A protein surface that mixes exposed hydrophobic side chains with arginines and lysines poses a double problem: a binder has to cover the oily groups without stranding the charges away from water. The target here, a thioesterase from Flavobacteriales, presented such a site.

Target sequence: MKITKRSIRYFTLLKLPLVFFSGIRITNINADGVEASVKLKWINQNPFRSMFWAVQGMAAELTSGVLLMREIETRKSSISMLLVETKASFSKKAKGKIRFTCDQVKDAKELIDKAISSGDGQRHWFTSIGLDENGDEVSRFQFHWSVKSKS

The starting design was a 71-residue minibinder with three helices: NEDKEDSKEVVSEALEEMGIDADAEEVVDAIDERAEELYEELGVTDEEEKEEIDDKVLTQYFLLLLKQKNQ

Co-folded model of the target and the binder:
Amino acid sequence: MKITKRSIRYFTLLKLPLVFFSGIRITNINADGVEASVKLKWINQNPFRSMFWAVQGMAAELTSGVLLMREIETRKSSISMLLVETKASFSKKAKGKIRFTCDQVKDAKELIDKAISSGDGQRHWFTSIGLDENGDEVSRFQFHWSVKSKS
Amino acid sequence: NEDKEDSKEVVSEALEEMGIDADAEEVVDAIDERAEELYEELGVTDEEEKEEIDDKVLTQYFLLLLKQKNQ
């Protein structure tokens, strides 16, 4: 699957429906990284009229996941991905439209190259930062991704 | 053509998993055409509103394919 905003929209509906129906969209895929957005709405809120933490987590995870999927596709490799650990901090109520960005392009390339060359599982931490419409950080997620060449 | 290739593989895989005998490019084309028709019929020009229409069309089209298979 070529990794584009459009192909990911199909991918989320068909393979990650919780992500799709939460309103999470990839808004940018380029040389500098991956950006996702999600707007606060009735279906994705917590009982305090701000965005549910898990929705933020899904959007953040998708940015690093798509970054890795692009490197896997580019190399035409068969690699499995597993999320081993995640950490999160929340600094502001998430209201309105939140943008999550992962810019660790070099780390993704190195991780996938190591997985291919070694044939063993390789792990790295990826950070995704959520900003509100004022440019304020509302949350920060770290994902410990494990990747392994499929045998 | 090139924009359609982006999504063709994931759609083709999903159609196979669903057991639906349909061409992935034709599915993507039909979705795009229906979305454009709705923009025009409803007078939608705002990009956010267009994205909402896109999601609904995409969702409804795959639900229709699943319903058609079960008949």

Nothing was measured in a laboratory: every structure was predicted, and each effect was judged from the computed interface. Each mutant was compared with the parent sequence, meaning the best design up to that point. All edits were made in the binder.

## Mutant 1

The calculation disfavored V11G, D32Y and D54Q together. In the parent sequence, V11 on helix 1 lay against target Y10, while D32 on helix 2 and D54 on helix 3 formed salt bridges with target R6 and R9, respectively. The mutant could not be placed reliably. Losing two charges may have mattered, as may introducing glycine, which lacks a side chain and tends to loosen helices.

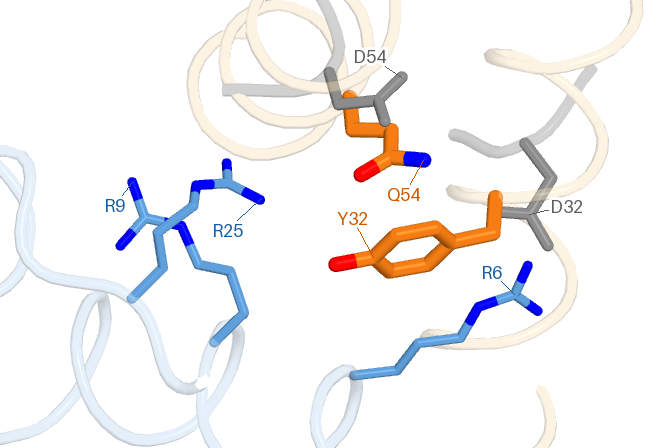
D32Y and D54Q are shown with old side chains in gray, new ones in orange, and target R6, R9 and R25 in blue. Each close-up shows one of several predicted models, with close polar atoms joined by dashes; some don't hold up in repeat predictions, and the text doesn't count them.

## Mutant 2

E17K with I31M was disfavored. Binder E17 on helix 1 had paired with target K15, and binder I31 on helix 2 had touched target Y10. No dependable arrangement emerged for the new side chains. Repulsion between two lysines was a plausible cause, although the methionine could have contributed.

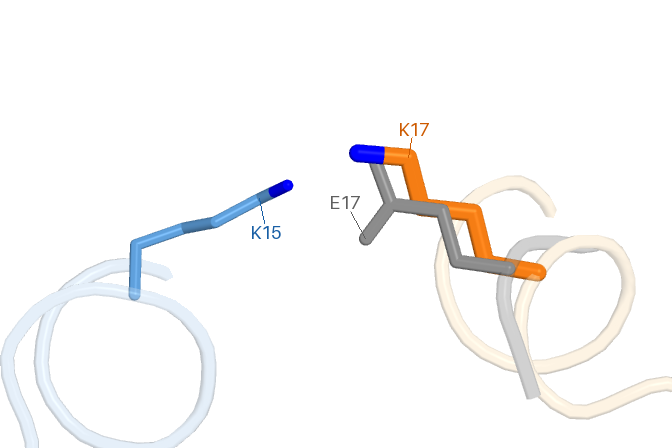
E17K is shown beside target K15.

## Mutant 3

The combination of D6E, V28A and E52R was disfavored by the calculation. Binder D6 had rested against target K2 and T4, hydrogen bonding to the latter. Binder V28 had met target Y10, and binder E52 had grazed target R25. With the mutant's position uncertain, the longer acid, the smaller hydrophobic group and the reversed charge all remained suspects.

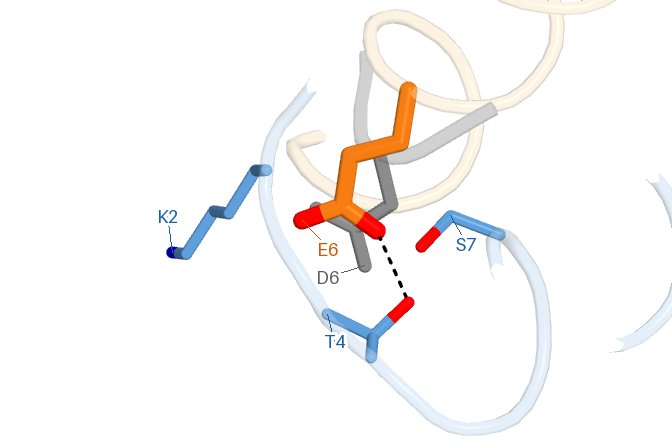
D6E is shown with target K2, T4 and S7.

## Mutant 4

Three edits in helix 1, D3Q, D6L and E13L, were strongly disfavored as a set. Binder D3 and E13 had only brushed target R6 and K15, respectively, whereas binder D6 had made a hydrogen bond to target T4 that a leucine side chain cannot supply. The prediction gave no trustworthy complex, perhaps because three acids had been removed opposite a basic surface.

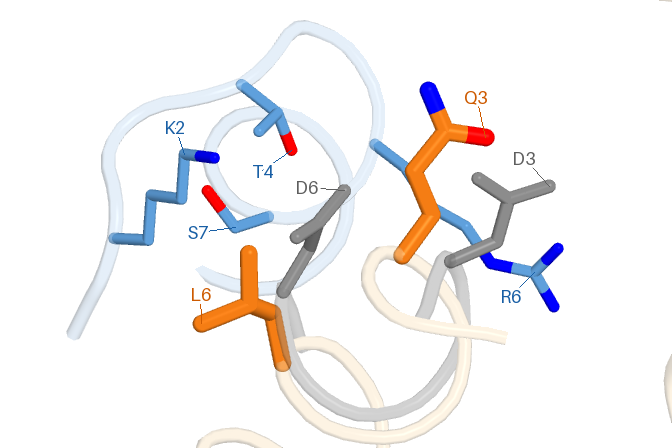
D6L and D3Q are shown with target K2, T4, R6 and S7.

## Mutant 5

The calculation heavily disfavored D32R, E51R and L58Y. Binder D32 and E51 had formed salt bridges with target R6 and R25, so both arginine edits risked repulsion. Binder L58 on helix 3 had nestled among target R9, Y10, L13 and F20, where a rigid ring might not fit. Neither explanation could be checked, since the mutant's placement was unreliable.

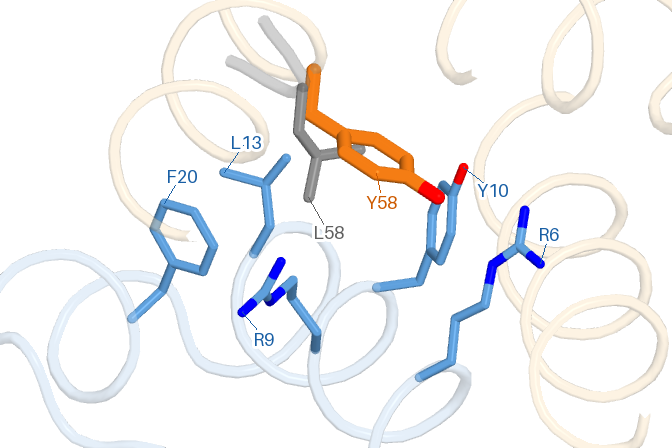
L58Y is shown with the mutant laid onto the earlier design's pose, among target R6, R9, Y10, L13 and F20.

## Mutant 6

E9R and E13Q, both on helix 1, were disfavored as a pair. Binder E9 had lain against target M1 and hydrogen bonded to its backbone, while binder E13 had lightly touched target K15. The new contacts could not be established, but a more positive helix probably suited this basic edge less well.

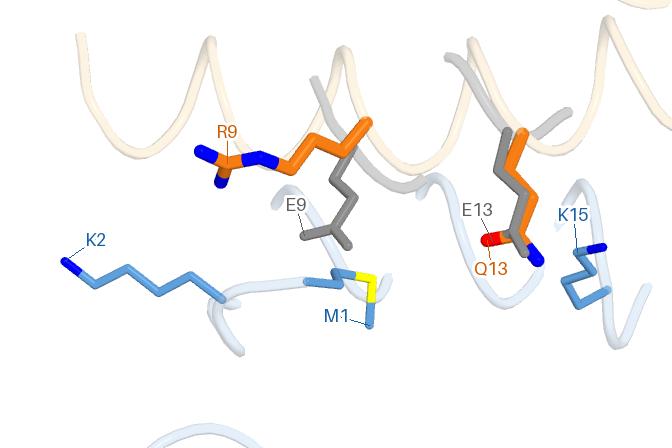
E9R and E13Q are shown with target M1, K2 and K15.

## Mutant 7

D54T with F62Y was favored by the calculation, and both helix 3 edits entered the parent sequence. Binder position 54 exchanged its salt bridge with target R9 for packing against that residue. The ring at binder position 62 shifted from target Y10 and L14 to target L13 and F21. Meanwhile, binder E51 gained a backbone hydrogen bond with target R9 and lost its salt bridge with target R25.

Arginine offers a hydrocarbon stalk as well as a charge, which may explain why threonine was acceptable, and tyrosine preserved an aromatic face for hydrophobic partners. Neither edit could be credited alone.

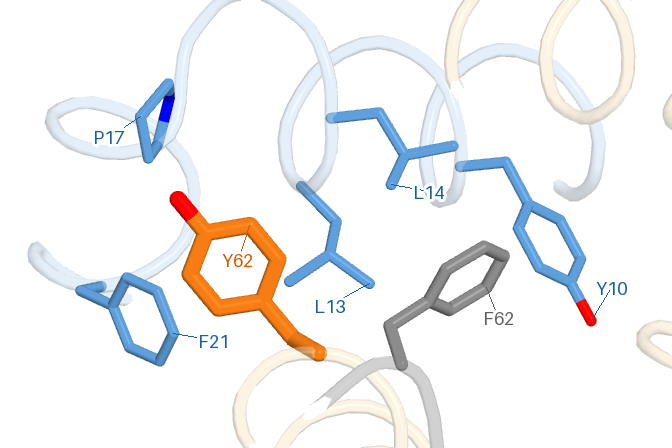
F62Y is shown with target Y10, L13, L14, P17 and F21.

## Mutant 8

E52D with L58Q was strongly disfavored. Binder E52 had made only glancing contact with target K39, whereas binder L58 had sat among target R9, Y10, L13 and F20. No credible complex resulted. Burying a polar amide among largely nonpolar groups was the likelier cost, although the pair did not isolate it.

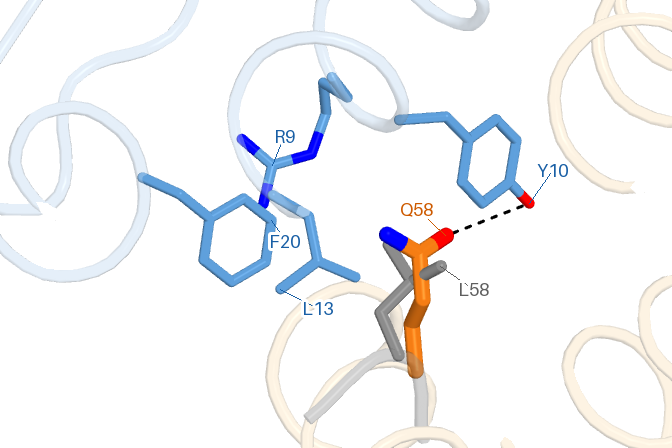
L58Q is shown among target R9, Y10, L13 and F20.

## Mutant 9

D32Q, E52D and L58V were disfavored by a wide margin, and the binder's position was left unresolved. Glutamine could not retain the salt bridge from binder D32 to target R6, while the acid at binder position 52 had little contact to lose. Valine, shorter than leucine and branched near the backbone, may have failed to reach target L13 and F20.

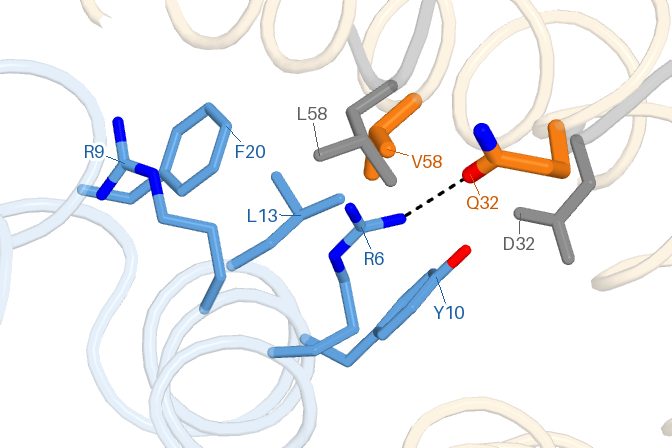
L58V and D32Q are shown with target R6, R9, Y10, L13 and F20.

## Mutant 10

The calculation strongly disfavored E2Y with S7W. Near the start of helix 1, binder E2 had paired with target K2, and the small binder S7 had sat against target Y10. The mutant had no convincing placement. Tryptophan might have crowded the target ring, while tyrosine removed the charge needed for the salt bridge.

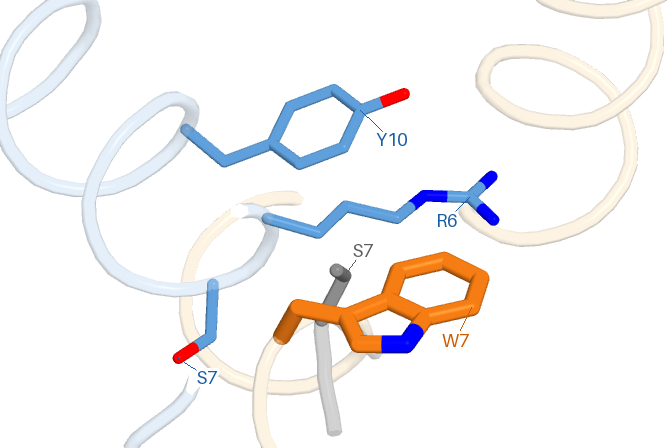
Binder S7W is shown with target R6, S7 and Y10.

## Mutant 11

E51D, E52D and L58M were favored together, and all three were carried forward. Binder E51 had held target R9 through a salt bridge and a backbone hydrogen bond, but D51 merely skimmed target R25. Binder position 52 went from a marginal contact with target K39 to a salt bridge with target R25. Binder M58 kept leucine's contacts with target R9, Y10 and L13, though not F20. Packing also lapsed between binder T54 and target R9, and between binder Y62 and target F21.

Given these losses, the contacts did not readily explain the gain, though the new salt bridge or methionine's flexibility may have helped. The presence of E52D here suggested that its companion edits had been the trouble in mutants 8 and 9.

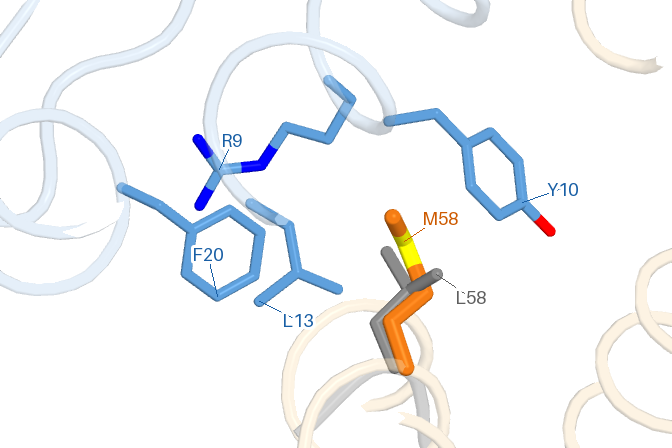
L58M is shown among target R9, Y10, L13 and F20.

## Mutant 12

The calculation favored E26A with L63F, and both joined the parent sequence. Binder position 26 on helix 2 had no persistent target contact before or after. Binder L63 on helix 3 had also lacked one, but F63 reached target F21. Elsewhere, binder V11 gained packing with target L14, binder E13 a salt bridge with target K15, and binder D51 a backbone hydrogen bond with target R9, while binder Y62 lost a contact with target L14.

Contact between two aromatic rings was a reasonable explanation, since it could cover more hydrophobic surface. Alanine might also have helped by stabilizing its helix.

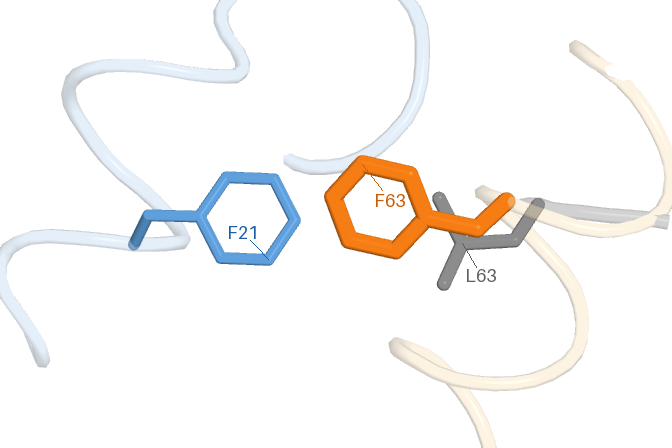
L63F is shown beside target F21.

## Mutant 13

S7A with R34E was disfavored. Binder A7 retained serine's contact with target Y10 and added target R6, and binder E48 gained packing against target K39. Binder position 34 on helix 2 had no lasting target contact in either form. These contacts did not account for the decline.

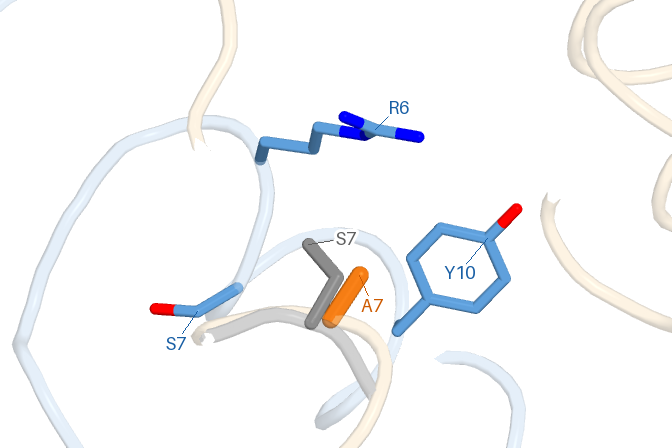
Binder S7A is shown with target R6, S7 and Y10.

## Mutant 14

The calculation was essentially indifferent to D6A with S7A, so neither was kept. Binder A6 touched target K2 as D6 had, and binder A7 again met target R6 as well as Y10. Binder D3 gained a hydrogen bond to target T4 and binder D52 a salt bridge with target K39, while binder D51 stopped packing against target R25. The result cast suspicion on R34E in mutant 13, although D6A could have offset a cost of S7A here.

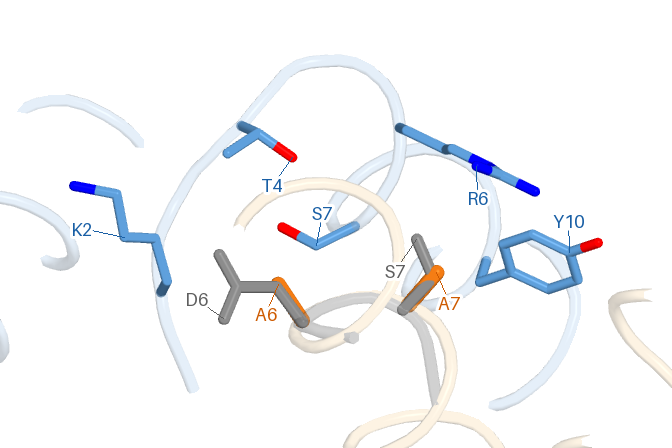
Binder D6A and S7A are shown with target K2, T4, R6, S7 and Y10.

## Mutant 15

V28N and E48Q were heavily disfavored together. Binder V28 had helped cover target Y10, and binder E48 on helix 3 had formed salt bridges with target K39 and K97. The new geometry was too uncertain to interpret. Amides seemed poorly suited to both jobs, being more polar than valine and lacking glutamate's charge.

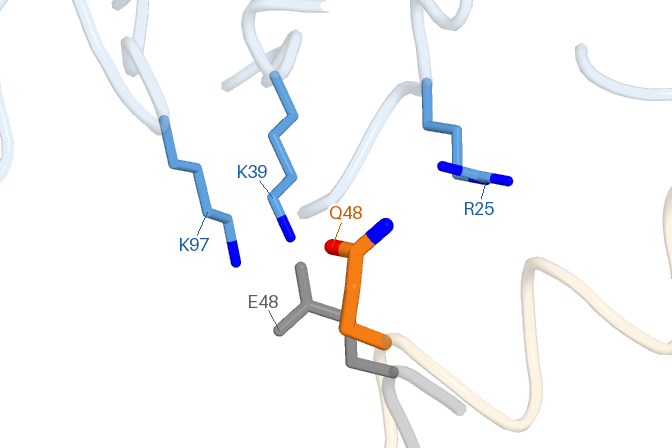
E48Q is shown with target R25, K39 and K97.

## Mutant 16

V10A with M58W was strongly disfavored by the calculation, which found no reliable way to seat the binder. Its V10 had contacted target M1 and F11, and its M58 had lain among target R9, Y10, L13 and F20. Alanine may have left a gap beneath helix 1, while tryptophan may have overfilled the space beneath helix 3.

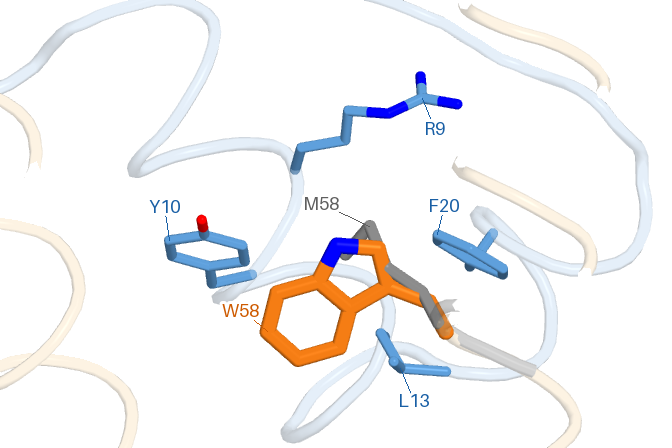
M58W is shown among target R9, Y10, L13 and F20.

## Mutant 17

D32E with D55E was roughly neutral, and the parent sequence stood. Binder E32 kept the salt bridge with target R6, adding packing there and a hydrogen bond to target Y10. Binder E55 retained target F20 and R25 as partners but lost the salt bridge with target R9. Binder D51 and T54 also lost contacts with that arginine, while binder E13 and Y62 gained packing against target K15 and L14, respectively. The longer acids apparently traded one set of interactions for a comparable one.

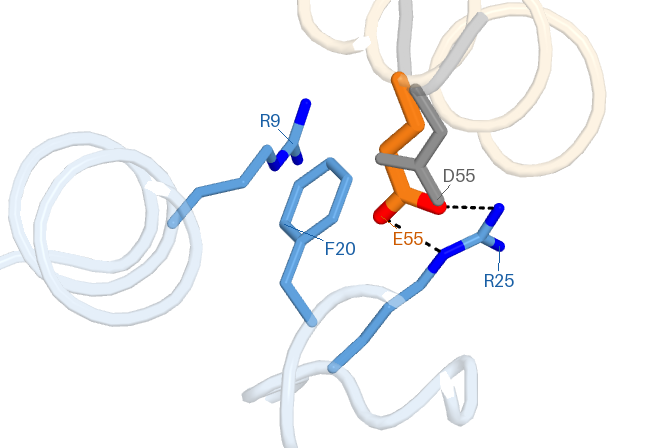
D55E is shown with target R9, F20 and R25.

## The design and its target

The overall best was mutant 12, which the calculation strongly favored over the start and whose interface was predicted with confidence. It carried E26A, E51D, E52D, D54T, L58M, F62Y and L63F.

Final sequence: NEDKEDSKEVVSEALEEMGIDADAEAVVDAIDERAEELYEELGVTDEEEKDDITDKVMTQYYFLLLKQKNQ

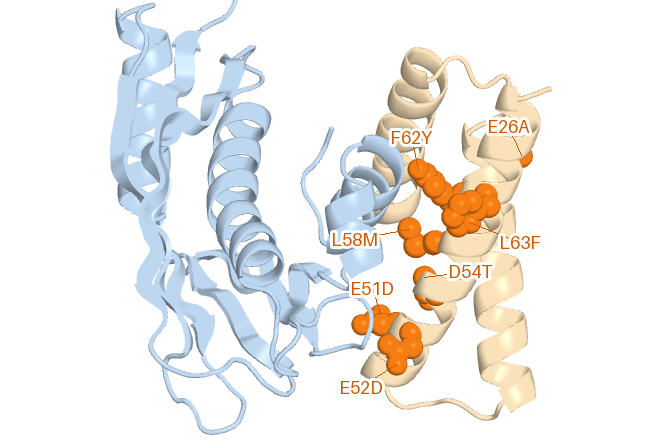
The final complex is shown with the target in pale blue, the binder in pale orange, and side chains that differ from the start as orange spheres.

The predictions favored a closely fitted hydrophobic center. Binder V11, V28, I31 and a small residue at position 7 surrounded target Y10, while binder V10 and A14 covered target F11 and L14. Binder position 58 suited methionine or leucine, and T59 with aromatic rings at 62 and 63 covered target F21.

Around that center, the predictions favored acids facing the target's bases: binder E13 and E17 for target K15, binder D32 for target R6, binder E48 for target K39 and K97, and binder D51, D52 and D55 for target R9 and R25. Not every acid was needed, since threonine served at binder position 54 and alanine was tolerated at 6.

The predictions argued against reversing interface acids, removing several at once, shrinking the binder's contacting valines, or placing a bulky group at its position 7 or an aromatic, polar or short side chain at 58. Because every mutant combined edits, these preferences for individual positions remained inferences about predicted binding.